# Fitting a helical minibinder to an F420-dependent enzyme

How does a helix grip a surface that mixes greasy side chains with exposed backbone? Nonpolar groups need a close fit, while polar groups need hydrogen-bond partners to replace the water they lose. This site on a PPOX class F420-dependent enzyme from Actinomycetes poses both problems for a 72-residue minibinder.

Target sequence: MNGLPPTLRELVESGPMAHLSTINPDGSPQVTVIWIGLDGDDLVSGHMSWHTKLRNLDRDPRAVLSFDAPHVPGIFMNQYAVVQARATIQPTDDAWDLLNRLAKVYISPDAEFPAPKGPGYIVRYSIQRIGGVGPWAPASH

Starting binder: FRELFLEFRSVILRDIAETSNPDFREFREKSLKYAEELARNPSPEAERRLRALIVLFEGVEEGFLEEARRAQ

Predicted starting complex, target first:
């Protein structure tokens, strides 16, 4: 993958609900809804606790994320992105700052992340493949 | 939108009433304030933001439960 397509960057920056799929110990999928952000060409999410999804990614770093795009007048098909990624998890004091930055996108420009500052986790998603329906998806054969 | 807001508000108010932890109370009170601000000016955008706030709230509350189980 040669960088993040500008159209996918724009979608992520718009504050979509991200559906994150991870792999449970028995191999079954877990799907949760998260806030998603960017750091360079990587997707990132912040977490203040050691959730099941983080335990899943720590054991098996394969992740799939899905984002719906807003409906575009004049386009018949609804657009969405599907991202296959490998996750790395970093315990960090910076997770609050990431979530605070995202709060300004997801809640309001004047908002602050409402939980107290403290140590947490940042998950970095290194993008392996981009799909779905939209300008970020590769053309079919 | 109003039904989603009223349901969320009732969950937060119950949780505020049941805890003495100042950090949990502050989190819940700030979350309620943001939900009320969104409800004062309903719109499709306000609904999107309320849903995003609910996602955050549920994640933080789930984290509290996970930590309680680990402390056993």

Every structure and outcome here is computed, and none is measured in an assay. Each trial changes the binder and compares it with the baseline, the best design so far.

## Trial 1

Q: Which is predicted to bind more strongly, the baseline or a variant changing Lys30 to Arg?

A: Neither; they look equivalent, so the baseline stays. In helix 2, Lys30 rests against the target's Pro114. Arginine keeps that contact and adds a salt bridge to the target's Glu112. The pairing may gain little because water already solvates both charges well.

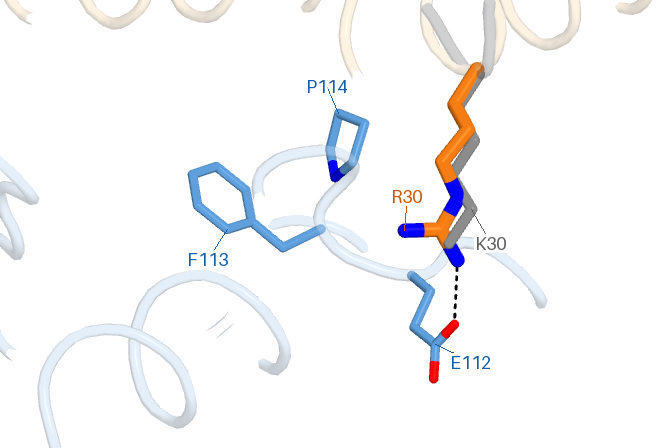
Lys30 to Arg beside the target's Glu112, Phe113 and Pro114, with the old side chain gray, the new one orange and target residues blue. Only one of the repeated predictions is pictured each time, with dashes for its possible hydrogen bonds; the discussion ignores those that don't recur across predictions.

## Trial 2

Q: Is the variant with Arg48 to Gln and Val55 to Tyr predicted to be the better binder?

A: No, it is predicted worse. Both positions lie in helix 3, where Arg48 grazes the target's Ser14 and Gly15, and Val55 nestles against its Met17, Val33 and Ile34. The variant cannot be placed reliably. Tyrosine may be too large for valine's niche, but neither change is tested alone.

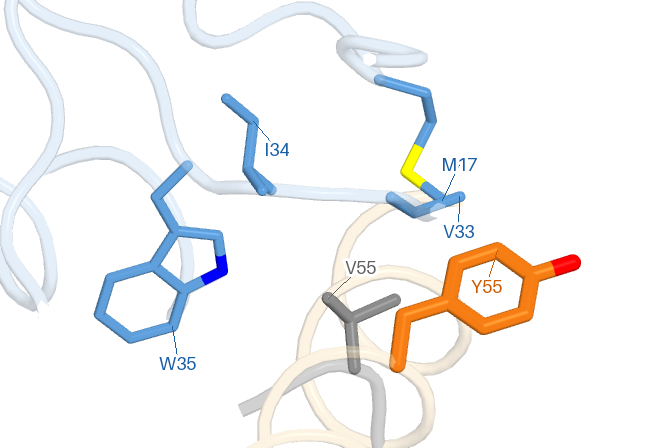
Val55 to Tyr among the target's Met17, Val33, Ile34 and Trp35.

## Trial 3

Q: Do Lys30 to Gly and Gly59 to Pro improve predicted binding?

A: No, they weaken it. In the baseline, Lys30 meets the target's Pro114, and Gly59 in helix 3 just reaches its His51. The variant's position is uncertain. Glycine removes a side chain, and both new residues can destabilize helices, so either could be responsible.

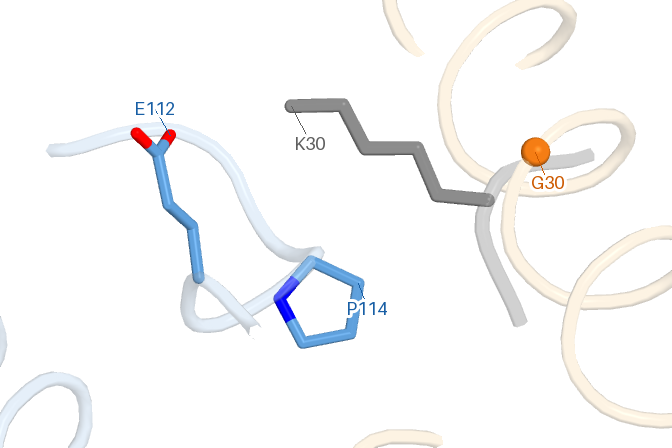
Lys30 to Gly, laid onto the earlier design's pose near the target's Glu112 and Pro114.

## Trial 4

Q: Are Tyr34 to Lys and Glu66 to Tyr together expected to enhance or reduce affinity?

A: They are expected to reduce it. Tyr34 in helix 2 lies against the target's Ile107 and Ala111 and hydrogen-bonds to its Glu112 backbone. Glu66 in helix 3 forms a salt bridge with the target's Arg55. No dependable arrangement emerges for the variant, but giving up the ring, the charge pair or both could explain the decline.

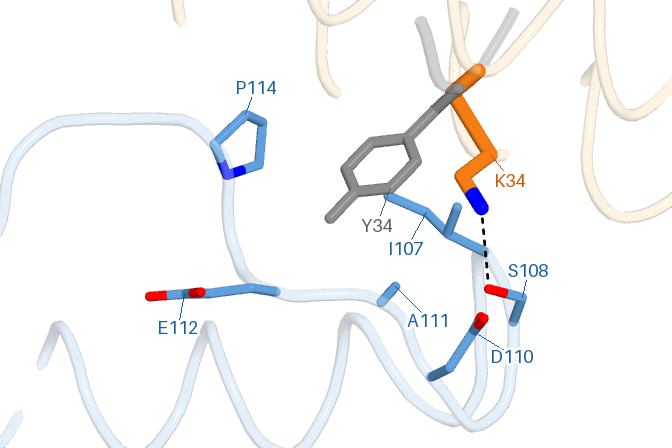
Tyr34 to Lys near the target's Ile107, Ala111, Glu112 and Pro114.

## Trial 5

Q: Rank Tyr34 to Asp with Leu53 to Phe against the baseline: which has stronger modelled binding?

A: The baseline does. Its Tyr34 and Leu53, the latter in helix 3, both touch the target's Ile107, while the variant's contacts are unresolved. A short, charged aspartate seems a poor partner for isoleucine, and phenylalanine may crowd the same spot.

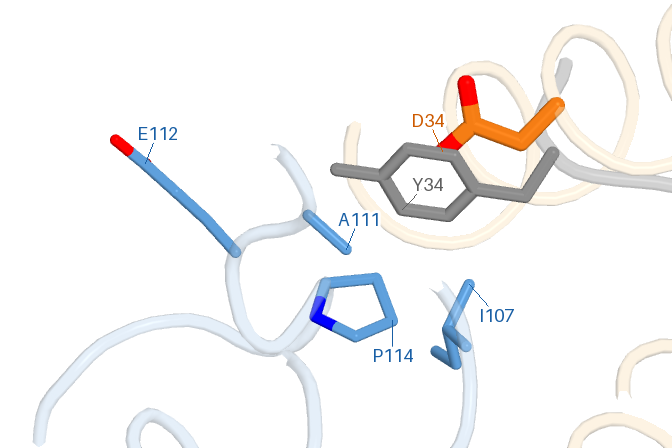
Tyr34 to Asp, laid onto the earlier design's pose beside the target's Ile107, Ala111, Glu112 and Pro114.

## Trial 6

Q: Is the variant with Ser31 to Thr and Leu56 to Ala predicted to bind better?

A: Yes, it is predicted better, and both changes enter the baseline. Position 31 in helix 2 only brushes the target's Pro114, before and after. In helix 3, Leu56 contacts the target's Trp35, Phe113 and Pro114, of which alanine keeps only Trp35. Meanwhile, the binder's Val60 newly reaches the target's Phe113 and Ala115. A smaller side chain may let the helix settle differently, although Thr31 could also contribute.

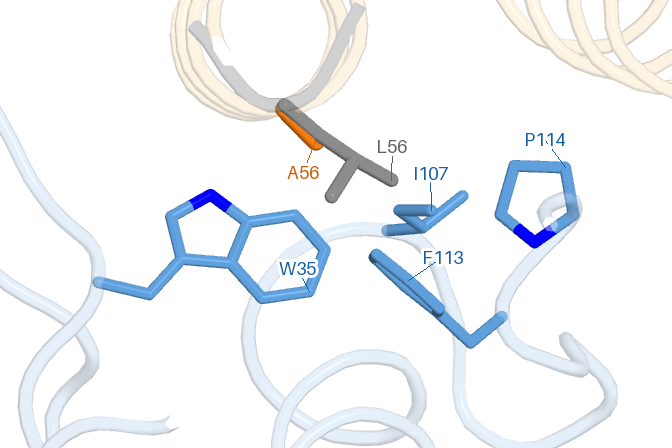
Leu56 to Ala among the target's Trp35, Ile107, Phe113 and Pro114.

## Trial 7

Q: Do Asp23 to Ser and Arg70 to Gln make a better binder in the prediction?

A: No, it is about the same, and neither change is kept. In helix 2, Asp23 sits against the target's Pro116, which serine hardly reaches. In helix 3, Arg70 lies near the target's similarly charged Arg55, whereas glutamine makes no lasting contact. Lost packing and relieved repulsion may cancel, or both may matter little.

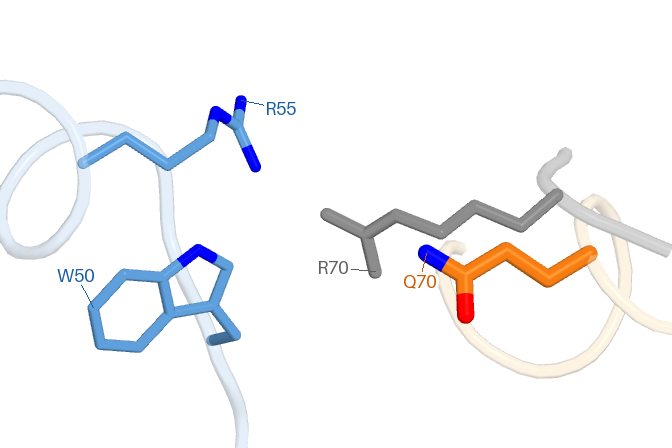
Arg70 to Gln near the target's Trp50 and Arg55.

## Trial 8

Q: Is Phe1 to Met expected to be affinity-enhancing or affinity-reducing?

A: It is expected to be strongly enhancing, and Met1 joins the baseline. A flexible side chain replaces an aromatic one in the loop at the start of the binder. Neither has a steady contact with the target, so the contacts do not explain this large gain.

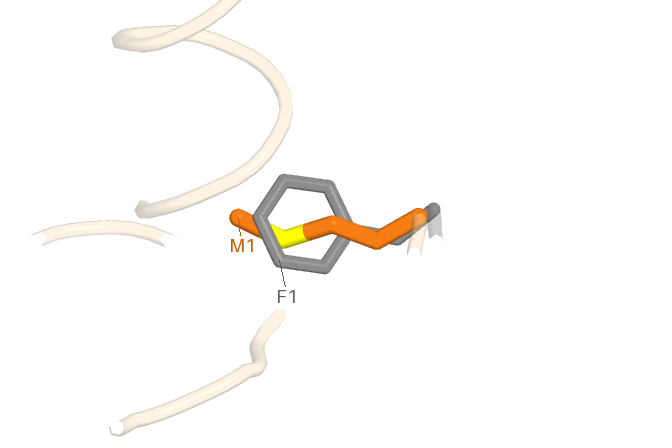
Phe1 to Met, with no target residue close enough to be drawn.

## Trial 9

Q: Which is predicted to bind more strongly, the baseline or a variant with Arg28 to Leu and Lys30 to Arg?

A: The variant appears stronger and becomes the baseline. Position 28 in helix 2 has no lasting target contact with either side chain. Arg30 again keeps the target's Pro114 and pairs with its Glu112, while the binder's Phe64 gains contact with the target's Pro116. Arg30 alone makes no clear difference in trial 1, so the gain may come from Leu28, the combination or the altered baseline.

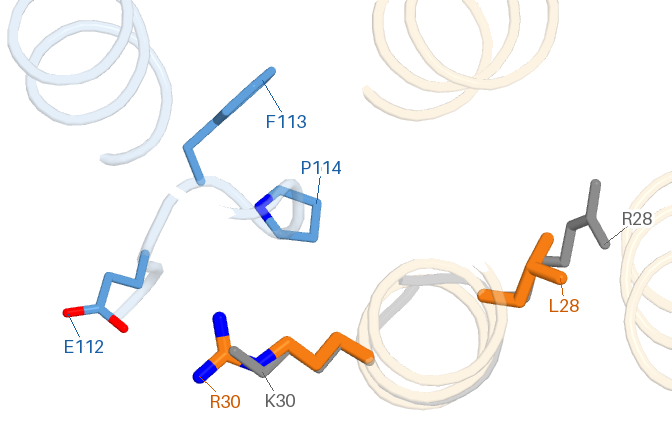
Lys30 to Arg and Arg28 to Leu, shown with the target's Glu112, Phe113 and Pro114.

## Trial 10

Q: Is the variant with Phe27 to Leu and Ala52 to Ile predicted to be the better binder?

A: No, it is predicted far worse. Phe27 in helix 2 covers the target's Pro114 and Ala115. Ala52 in helix 3 tucks against the target's Met17 and Tyr106, and its backbone hydrogen-bonds to the target's Trp35. The variant has no trustworthy placement. Branched isoleucine may prevent that close approach, and losing the ring may add to the cost.

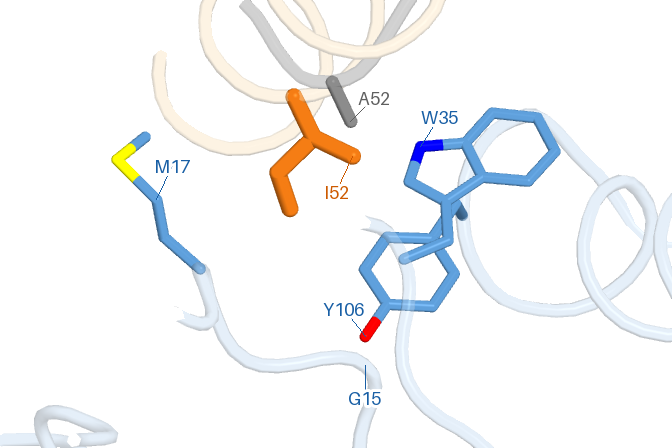
Ala52 to Ile among the target's Gly15, Met17, Trp35 and Tyr106.

## Trial 11

Q: Do Asp23 to Glu and Arg49 to Leu improve computed binding?

A: No, they make it far worse. Glu23 preserves the contact with the target's Pro116. In helix 3, Arg49 hydrogen-bonds to the target's backbone at Val105 and Ile107 and leans on that isoleucine. Leucine's side chain cannot make these bonds and touches the target's Tyr106 instead. The binder's Ala52 also loses the target's Met17, while Val55 gains the target's Trp35. The missing hydrogen bonds are a likely cause, though not an isolated one.

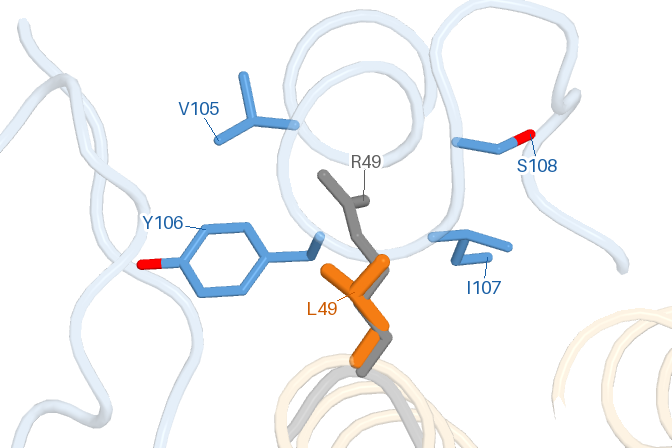
Arg49 to Leu beside the target's Val105, Tyr106, Ile107 and Ser108.

## Trial 12

Q: Are Phe27 to Met and Arg49 to Asp expected to enhance or reduce affinity?

A: They are expected to reduce it greatly. The changes remove the ring covering the target's Pro114 and Ala115 and the arginine bonded to its backbone. The new contacts are uncertain, but aspartate is short and negative, so it probably suits backbone carbonyl oxygens poorly.

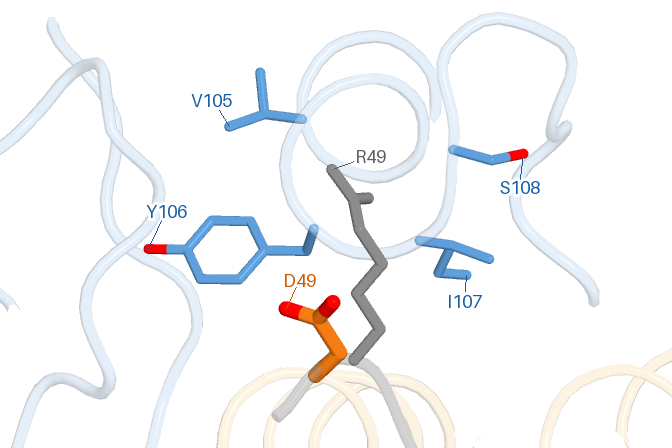
Arg49 to Asp beside the target's Val105, Tyr106, Ile107 and Ser108.

## Trial 13

Q: Rank Gly59 to Pro against the baseline: which is predicted to bind more strongly?

A: Neither; they look comparable, and Gly59 stays. Glycine skims the target's His51, while Pro59 presses against it and makes a backbone hydrogen bond to it. Proline's cost to the helix may offset those contacts. Its tolerance here casts suspicion on Gly30 in trial 3, although the baselines differ.

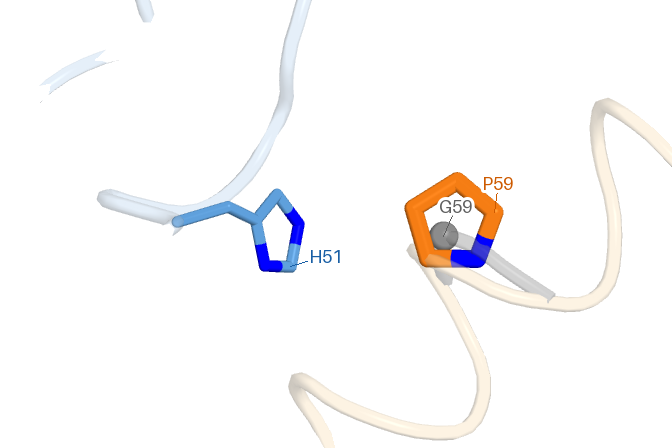
Gly59 to Pro next to the target's His51.

## Trial 14

Q: Is the variant with Phe27 to Leu and Thr31 to Ser predicted to bind better?

A: No, it is predicted worse. Leu27 still meets the target's Pro114 and Ala115, and Ser31, like threonine, only grazes that proline. Elsewhere, Gly59 gains a backbone hydrogen bond to the target's His51, but Phe64 loses the target's Pro116. The smaller side chains may support packing along this loop less well. Trial 10 shares Leu27 and falls further, which suggests that Ile52 carries a cost of its own.

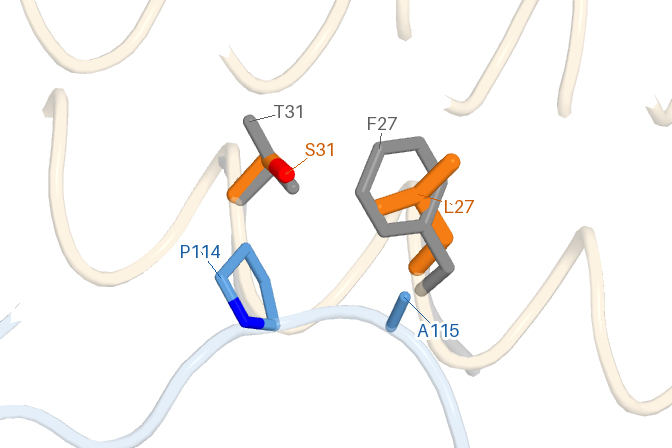
Phe27 to Leu and Thr31 to Ser beside the target's Pro114 and Ala115.

## Trial 15

Q: Do Asp23 to Trp and Arg49 to Tyr make a better binder as modelled?

A: No, a far worse one. Trp23 keeps the target's Pro116, hydrogen-bonds to its backbone and also reaches the neighboring Ala115. Tyr49 lies against the target's Tyr106 and Ile107 but lacks arginine's backbone bonds. The binder's Glu26, Tyr34 and Val55 gain contacts, while its Ala52, Val60 and Glu62 lose some. Added packing apparently cannot replace Arg49, though tryptophan may also disturb the fit.

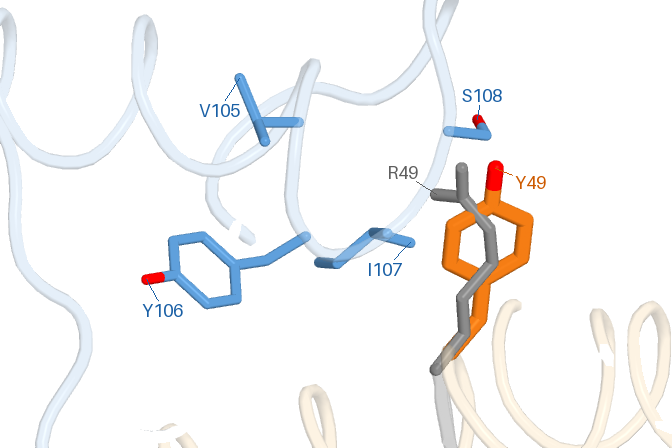
Arg49 to Tyr beside the target's Val105, Tyr106, Ile107 and Ser108.

## Trial 16

Q: Are Thr31 to Met and Gly59 to Arg expected to raise or lower affinity?

A: They are expected to lower it sharply. Met31 makes fuller contact with the target's Pro114 than threonine does. Arg59 hydrogen-bonds to the target's Val33 backbone but brings positive charge near its Lys53. The binder's Val55 gains the target's Trp35, while Glu62 loses the target's His51. Repulsion or crowding may outweigh the new contacts.

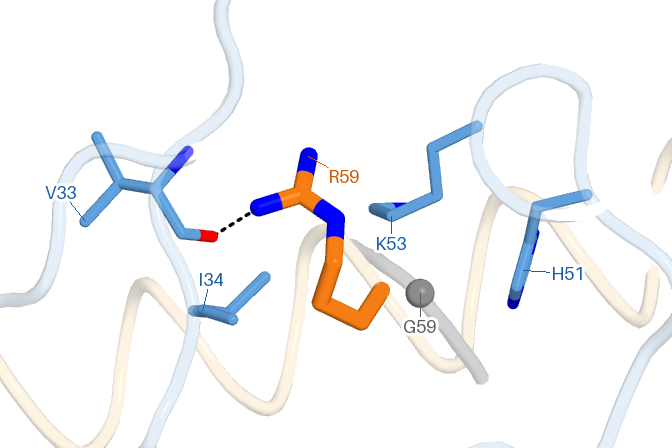
Gly59 to Arg near the target's Val33, Ile34, His51 and Lys53.

## The resulting design

The best design comes from trial 9 and is predicted to bind far better than the start, with a confidently modelled interface. It carries Phe1 to Met, Arg28 to Leu, Lys30 to Arg, Ser31 to Thr and Leu56 to Ala.

Final binder: MRELFLEFRSVILRDIAETSNPDFREFLERTLKYAEELARNPSPEAERRLRALIVAFEGVEEGFLEEARRAQ

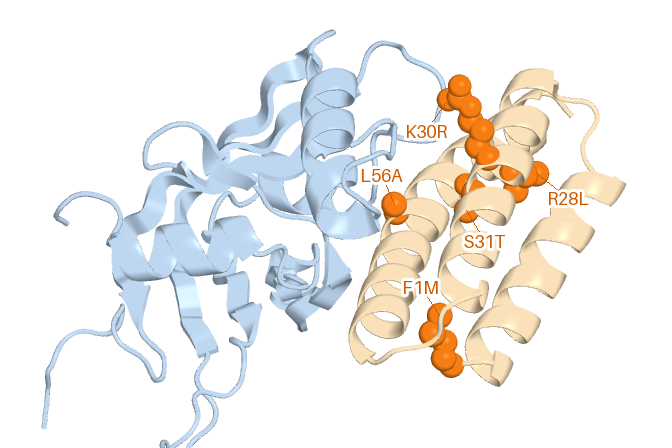
The whole final complex, with the target pale blue, the binder pale orange and side chains that differ from the start as orange spheres.

## What this target wants

In helix 3, the predictions favor a long hydrogen-bond donor, Arg49, facing the target's Val105 and Ile107 backbone. Every variant replacing it fares far worse, though each carries a second change. They also favor compact nonpolar residues, Ala52, Val55 and Ala56, against the target patch around Met17 and Trp35.

Along the target's stretch from Ile107 to Pro116, the favored design offers aromatic Phe27 and Tyr34, nonpolar Leu53, Val60 and Phe64, and a salt bridge from Arg30. The binder's Met1 is strongly favored, and its Leu28 and Thr31 accompany gains, for reasons their contacts leave open.

The predictions argue against variants that add bulk at binder positions 52 or 55, remove the rings at 27 or 34, or put positive charge at 59 near the target's Lys53. They do not reliably reward extra contacts, and they favor keeping the close fit and Arg49's backbone hydrogen bonds intact.